Biochemist: A tryptophan sits in a loop of this target, a heme-binding protein from entelegyne spiders, sharing the site with a tyrosine-bearing helix.

Target (possibly one domain): MKLLIAVVALFVVGEACERHGAKCPDYIVVQSKEGYEVREYPSIVWVSVSGNGKSKSDVSRKLIKQLYSYLGGANDKGLALDMMVPVRTKKVVNEGYNTYTMAVALKPEDSEHPPTPDNALLSVNREPPTTYIVRSFDGYARQDSIWDEHATALKTVLPPSEAANTSFYYMSVYDSPWRETDRLNEVWMEKA

Starting minibinder: MTDEQEVAMDLIAKAFRKHKSPGYSEASRDDFREILIDHGYDEDDVDDALDELKPLIEDYFDSF

A model of the two together, with the target as the first chain:
């Protein structure tokens, strides 16, 4: 009984998020169901950059390079910062084009006084504590149609008690293209 | 192929920490040449090595 309580308390306190040696933001699992997970994330500082295109692949190379430049020292402190996973891209559908906002999280130790980007196109924003509804899937996902399919699957399985903001969604990529197995991709939606 | 993927990951990590021109471009090729020479590549072979690594580095940056 006491040992079982201690093990449960340890899980409730949470474990450090890590994937194949890369750090990821910590979170608390509120609910785990077939097809989705409800996660509470603490306040996170995101560094982001946006681009318009007809597909994610139209913009992703340009966006990630700008984020890498910031992390590599193109900031007011000249600091090289470790990159966390995932690379999270928000997709907003518009008439005739989509707006993609790609973001990386800063580690807690870099978040207290985040370096200011040299590139004025980048934004540094502290996201308040947020609840996300998350659908995970494996394999490669270069095409918007794959992401849209999983976003639709997520919307389809949500019960009325789990209302999500469906006006946009996030695409989270965790792995390099050279990892052919045990890949993680996630669709995130804000809980309404 | 695996060895080349490891070199590409090391180049990306070094570009992330040392240089402000990430990815494969004319400007970043000089940075990668310097890294390869520092890792013991023969100057006579460096351009061939860079040509073999280019598609891997490009694929990495296209994967996001």
């Amino acid at each position: 009984m006491k040992l079982l309580i201690a093990v449960v308390a340890l899980f409730v306190v949470g474990e450090a998020c890590e994937r194949h040696g890369a750090k990821c933001p910590d979170y608390i699992v509120v609910q785990s169901k077939e097809g989705y997970e409800v996660r509470e994330y603490p306040s996170i500082v995101w560094v982001s950059v946006s681009g318009n295109g007809k597909s994610k692949s139209d913009v992703s190379r340009k966006l990630i390079k700008q984020l890498y430049s910031y992390l590599g020292g193109a900031n007011d402190k000249g600091l090289a910062l470790d990159m966390m996973v995932p690379v999270r891209t928000k997709k907003v559908v518009n008439e005739g084009y989509n707006t993609y906002t790609m973001a990386v999280a800063l580690k807690p130790e870099d978040s207290e006084h985040p370096p200011t980007p040299d590139n004025a196109l980048l934004s540094v924003n502290r996201e308040p504590p947020t609840t996300y509804i998350v659908r995970s899937f494996d394999g490669y996902a270069r095409q918007d149609s794959i992401w849209d399919e999983h976003a639709t699957a997520l919307k389809t399985v949500l019960p009325p008690s789990e209302a999500a903001n469906t006006s946009f969604y996030y695409m989270s990529v965790y792995d390099s293209p050279w990892r052919e197995t045990d890949r993680l991709n996630e669709v995130w939606m804000e809980k309404a | 192929m695996t060895d080349e993927q490891e070199v590409a990951m090391d180049l990306i990590a070094k570009a992330f920490r040392k240089h402000k021109s990430p990815g494969y471009s004319e400007a970043s090729r000089d940075d990668f040449r310097e890294i390869l020479i520092d890792h013991g590549y023969d100057e006579d072979d460096v351009d061939d090595a860079l040509d073999e690594l280019k598609p891997l580095i490009e694929d990495y940056f296209d994967s996001f």

How do they meet?

Structural biologist: The binder's first and third helices contact that tryptophan, W178, and the tyrosine, Y68. Every structure and binding verdict here is computed, with no experiment behind it. Each step changes binder residues in the reference, the best design so far.

Biochemist: Step one makes H19Y, K20D, L56A and F64Y. H19 has no steady contact, K20 touches target G73 and A74, L56 meets W178, and F64 rests on target I64, M83 and V87. Does affinity rise or fall?

Structural biologist: Predicted affinity falls sharply, with no reliable pose. Alanine may cover too little of W178, though any of the changes could contribute.

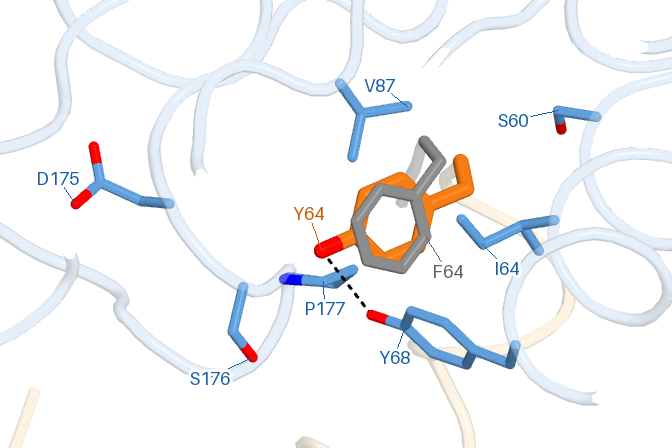
F64Y near target I64, Y68 and V87, with the old side chain gray, the new orange and target residues blue. Dashes in these pictures mark polar contacts in a single prediction; some don't hold up in repeat predictions, and the text doesn't count them.

Biochemist: Next come M9L, R17T, H19M and L56Y. M9 and L56 lie against W178, R17 touches target A80, and H19 is free. Suppose I claim this binds better.

Structural biologist: The prediction agrees, making this the reference. T17 nestles against target Y68, L71 and M83, and its backbone hydrogen-bonds to G72's. M19 grazes that helix. L9 and Y56 keep contact with W178, Y56 adding a backbone hydrogen bond. Compact threonine may let the helices approach closely, but its effect isn't isolated.

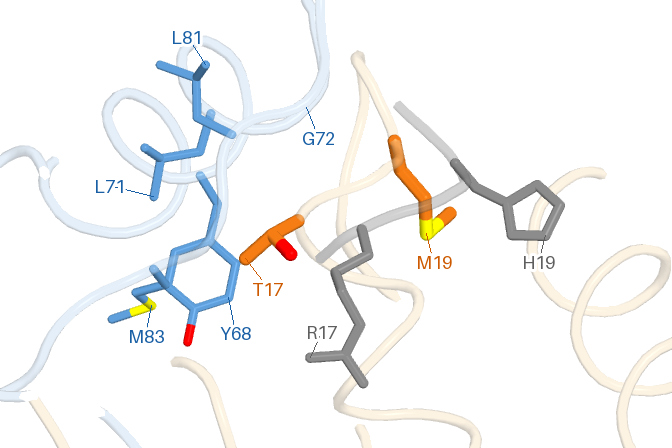
R17T and H19M near target Y68, L71, G72 and M83, with the old binder laid onto the new pose.

Biochemist: Now M19R, K20T, P22N and S63I. M19, K20 and P22 lie along the target's K65 to G73 stretch, and S63 touches its P177. Is this worse?

Structural biologist: Yes, it is predicted to be worse, and the pose shifts. R19 gains a salt bridge to target D118 and I63 reaches R142, but T20 and N22 disengage and T17 loses its G72 bond. Those losses probably outweigh the gains.

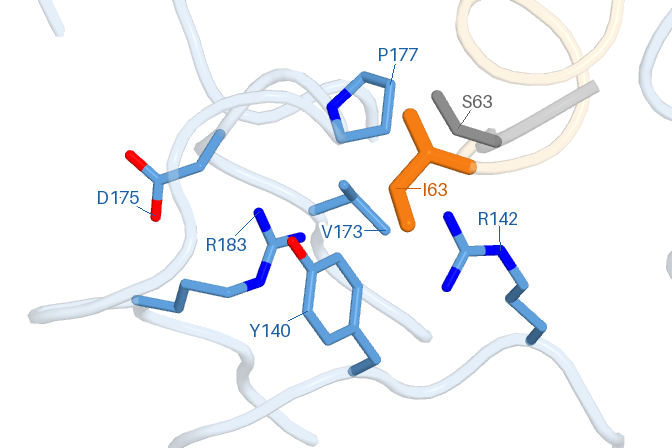
S63I near target R142 and P177.

Biochemist: Take K20F, I57Q, E58Q and Y60H. K20 has a backbone hydrogen bond with target S69, and E58 with R61. I57 brushes W178, while Y60 bridges Y68 and the W178 loop. Gain or loss?

Structural biologist: A large predicted loss, with no dependable pose. Histidine, smaller and more polar, may fill that gap poorly.

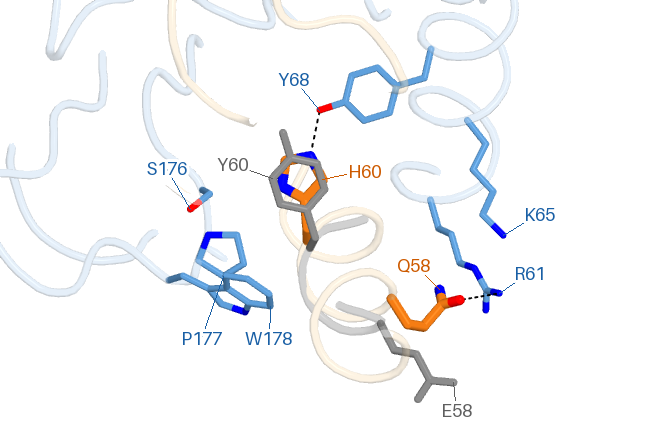
Y60H and E58Q near target R61, Y68 and W178.

Biochemist: Then M1W, T17Y, Y56W and D62S. M1 and Y56 contact W178, T17 sits against the Y68 helix, and D62 forms a salt bridge with target R61. Would you agree this binds better?

Structural biologist: No, it is modelled as far worse, and its placement is uncertain. Tyrosine may crowd T17's niche, and serine gives up the charge pair.

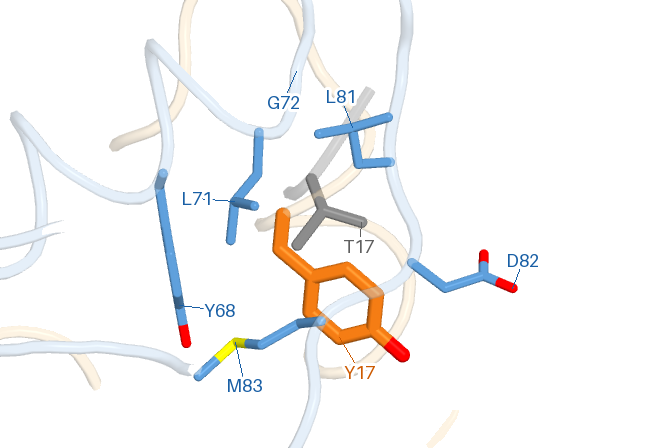
T17Y near target Y68, L71 and M83.

Biochemist: Consider M1I, L9Y, Y60Q and F61N. M1 and L9 touch W178, Y60 spans Y68 and W178, and F61 lies along the target helix from R61 to Y68. Is binding weaker?

Structural biologist: Much weaker in the prediction, which finds no convincing pose. Replacing neighboring rings with polar amides probably strips away nonpolar packing.

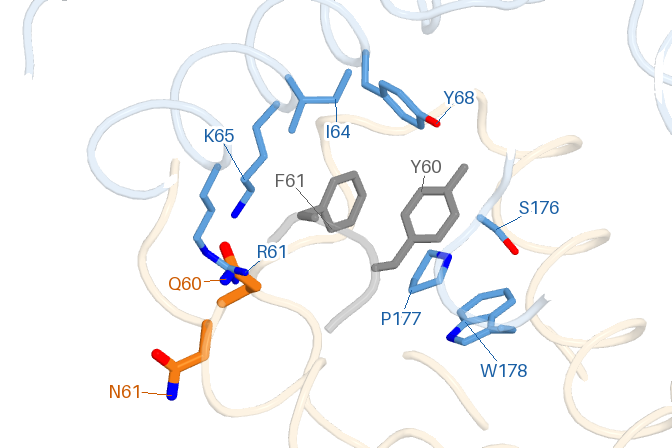
Y60Q and F61N near target I64, Y68 and W178, laid onto the reference pose.

Biochemist: What about T17N, M19Y, Y56D and Y60F? T17 and M19 face the Y68 helix, Y56 rests on W178, and Y60 hydrogen-bonds to Y68. Is affinity gained?

Structural biologist: Computed affinity drops steeply, leaving no trustworthy pose. Aspartate would suit W178's ring poorly, but the changes can't be separated.

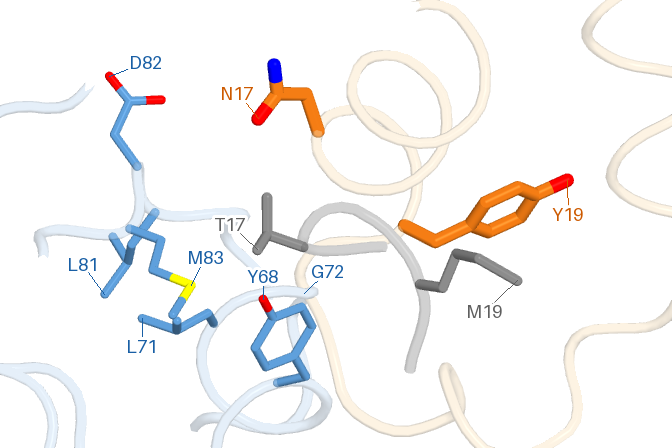
T17N and M19Y near target Y68, L71 and G72, laid onto the reference pose.

Biochemist: Next are F16Y, K18G, Y60D and F64Y. F16 and Y60 contact Y68, K18 skims target G72 and A80, and F64 covers I64 and V87. Say I call this an improvement.

Structural biologist: The prediction disagrees: far worse, without a settled pose. Burying aspartate among rings is probably costly, and glycine may loosen the first helix.

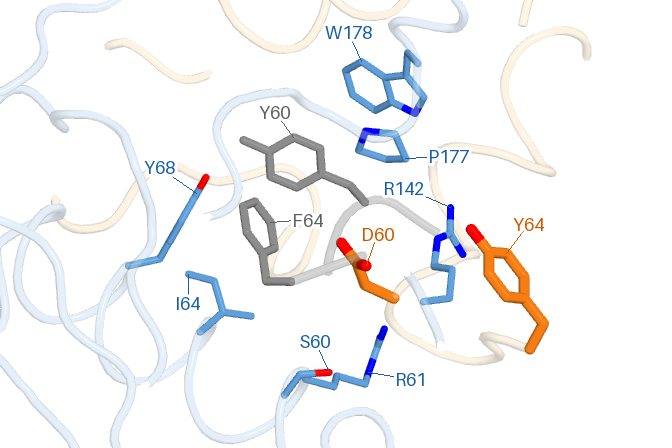
F64Y and Y60D near target I64, Y68 and W178, laid onto the reference pose.

Biochemist: Now F16L, I57R and D62A. F16 leans on Y68, I57 grazes W178, and D62 pairs with target R61. Does this bind worse?

Structural biologist: Yes, far worse as modelled, with no clear docking. Removing an acid and adding arginine may be unfavorable beside the target's arginines.

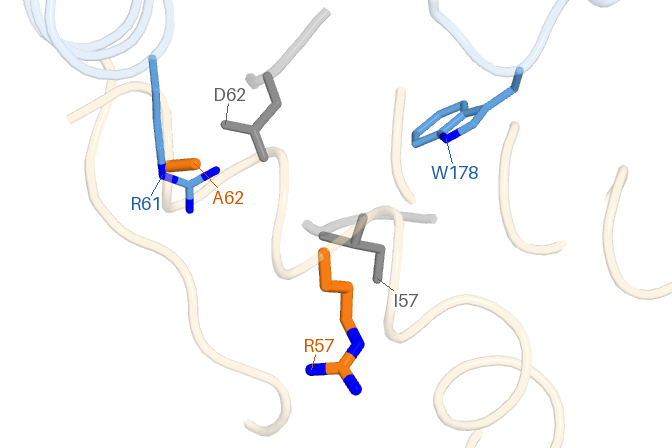
D62A and I57R near target R61 and W178, laid onto the reference pose.

Biochemist: Take L9I, G23N and D59N. L9 touches W178, G23 brushes target K65, and D59 makes a salt bridge with R142. Which way does affinity move?

Structural biologist: Predicted affinity plunges, and no pose is reliable. Asparagine keeps aspartate's shape without its charge, which may matter, as may losing a flexible loop glycine.

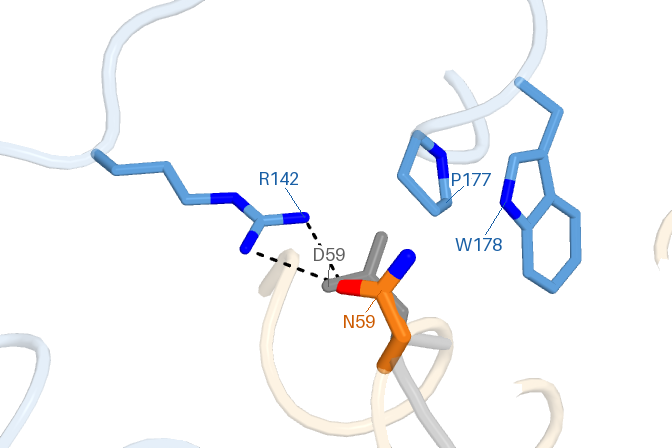
D59N near target R142, P177 and W178.

Biochemist: Then M1L, A13V, T17W and F64Y. M1 and A13 meet W178, T17 meets target L71 and M83, and F64 meets I64 and V87. My claim is tighter binding.

Structural biologist: It is predicted to bind far more weakly, with its position unresolved. Extra bulk at 13 and 17 could push the first helix away.

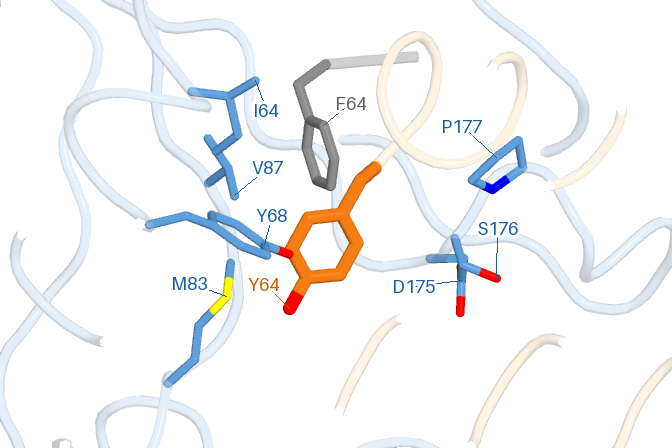
F64Y near target I64, Y68 and V87, laid onto the reference pose.

Biochemist: Consider E6I, V7A, K20R and E26D. Only K20 holds the target steadily, at S69 and G73. Is this worse?

Structural biologist: No, it is predicted to be far better and becomes the reference. I6 lies against target W178 and R179, and the binder's unchanged D10 now hydrogen-bonds to S176 and W178. A7, R20 and D26 make no steady contact, and T17's G72 bond goes. A closer fit to the W178 loop may explain the gain, though no single change can be credited.

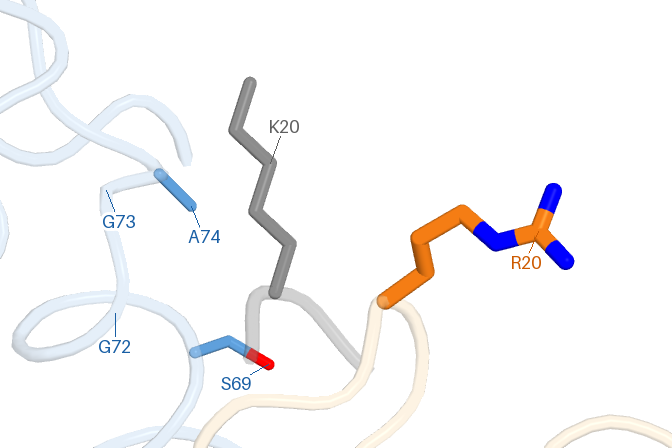
K20R near target S69, G72 and G73.

Biochemist: Next come Y56L, E58D, F61W and F64W. Y56 touches W178, E58 has its backbone bond with target R61, F61 meets K65 and Y68, and F64 meets I64, Y68 and V87. Gain or loss?

Structural biologist: A heavy computed loss, with no credible pose. The tryptophans may be too bulky along the target helix.

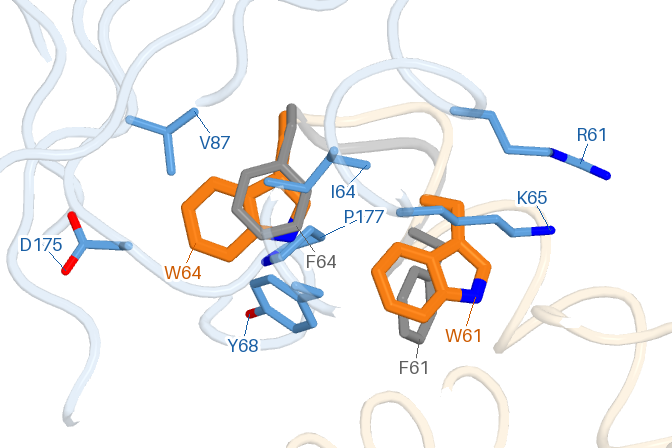
F64W and F61W near target I64, K65, Y68 and V87.

Biochemist: Now M1T, A13T, P22D and F61L. M1 and A13 contact W178, P22 touches target Y68 and S69, and F61 rests on K65 and Y68. Agree that this is better?

Structural biologist: No, the model ranks it far lower and can't place it reliably. Polar groups replace nonpolar contacts, and leucine lacks a ring to set against Y68. Either could hurt.

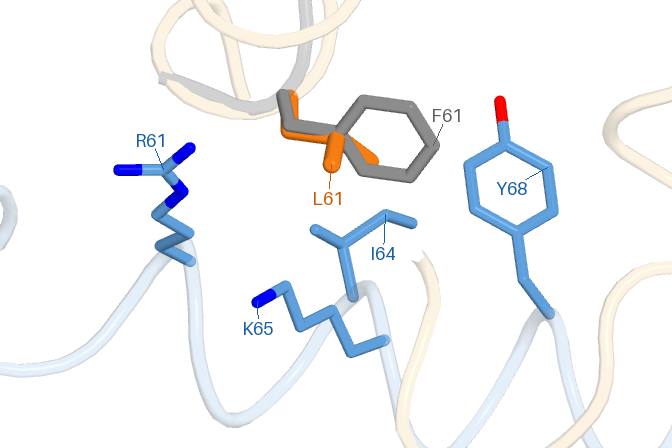
F61L near target K65 and Y68.

Biochemist: What about K18R, D59Y, F61L and F64P? K18 skims target A80 and L81, D59 pairs with R142, and both phenylalanines flank Y68. Is binding poorer?

Structural biologist: Far poorer, by prediction, with no firm pose. Losing the rings and the salt bridge plausibly unseats the binder's tail.

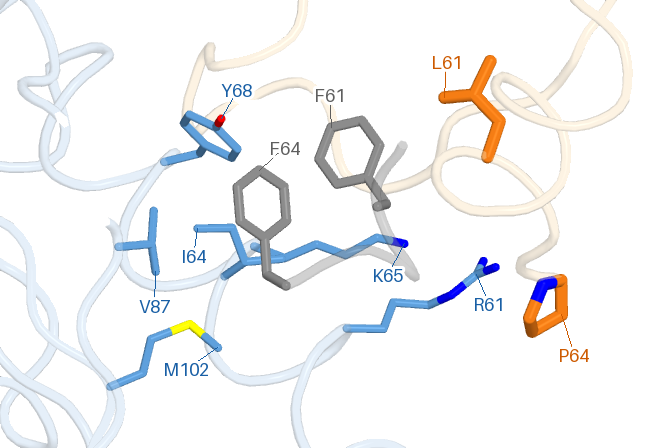
F64P and F61L near target I64, Y68 and V87, laid onto the reference pose.

Biochemist: Take I6M, L9I, D10S and D62W. I6 and L9 rest on W178, D10 hydrogen-bonds to it and S176, and D62 pairs with target R61. Does affinity go up or down?

Structural biologist: Expected affinity goes far down, and the pose is uncertain. Removing both aspartates probably costs polar anchoring on each helix.

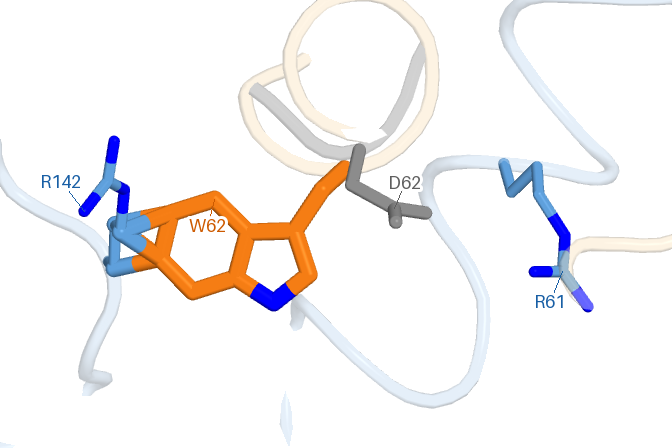
D62W near target R61 and R142.

Biochemist: Then L9I, Y56R, D62E and F64W. L9 and Y56 touch W178, D62 pairs with target R61, and F64 covers I64, Y68 and V87. Suppose I claim stronger binding.

Structural biologist: It is predicted to be far weaker. I9 and R56 still touch W178, and W64 reaches further, to target M83, V173 and P177. But E62 meets R61 without a salt bridge, and D10 and E58 lose their bonds to W178 and R61. The wider contact apparently doesn't compensate.

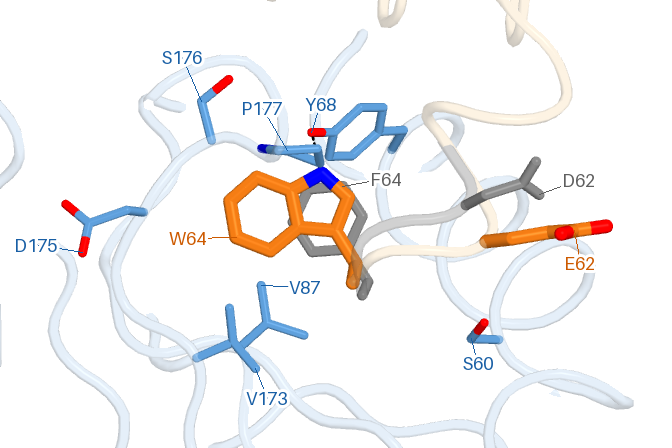
F64W and D62E near target Y68, V87, V173 and P177.

Biochemist: Now L11D, K54R and Y60F. L11 and K54 have no steady target contact. Y60 hydrogen-bonds to Y68 and touches S176, P177 and W178. Is this worse?

Structural biologist: No, it is predicted to bind better and becomes the reference. F60 still contacts Y68, P177 and W178, so the hydroxyl looks dispensable. F16 regains Y68 and T17 its G72 bond, while I6 disengages. D11 and R54 make no steady contact. Since Y60F also appeared in a much poorer variant, its companions evidently matter.

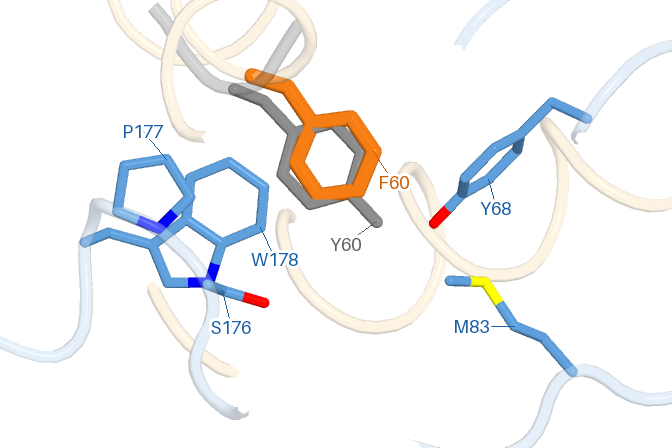
Y60F near target Y68, P177 and W178.

Biochemist: Which design is best overall?

Structural biologist: That one, with a confidently modelled interface and far better predicted binding than the start. It carries M9L, R17T, H19M and L56Y, then E6I, V7A, K20R and E26D, then L11D, K54R and Y60F.

Final sequence: MTDEQIAALDDIAKAFTKMRSPGYSDASRDDFREILIDHGYDEDDVDDALDELRPYIEDFFDSF

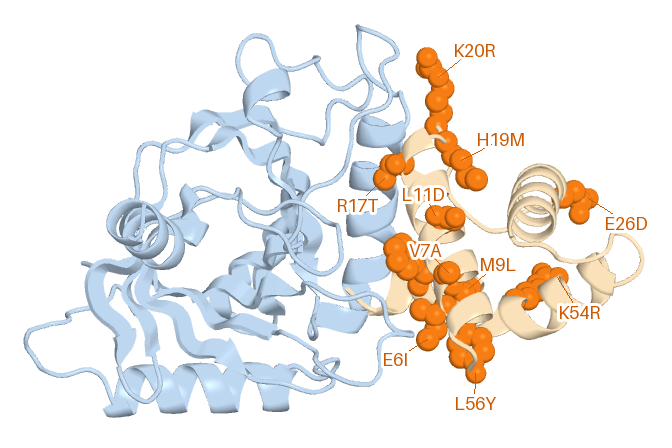
The final complex, target pale blue and binder pale orange, with side chains that differ from the start as orange spheres.

Biochemist: So what does this target want?

Structural biologist: The predictions favor nonpolar cover for its W178 and Y68. Binder M1, L9 and A13 meet W178, while F16, P22 and a compact T17 meet the Y68 helix. An aromatic ring at 60 bridges both, with phenylalanines at 61 and 64 along the target helix.

Around that core, they favor aspartates at 10, 59 and 62, facing target R179, R142 and R61, and binder R20 pairs with target D118 in the final model.

They disfavor bulk at 17, small polar residues at 60, replacing F61 or F64, and removing those acids. Since changes always came in groups, each preference remains an inference.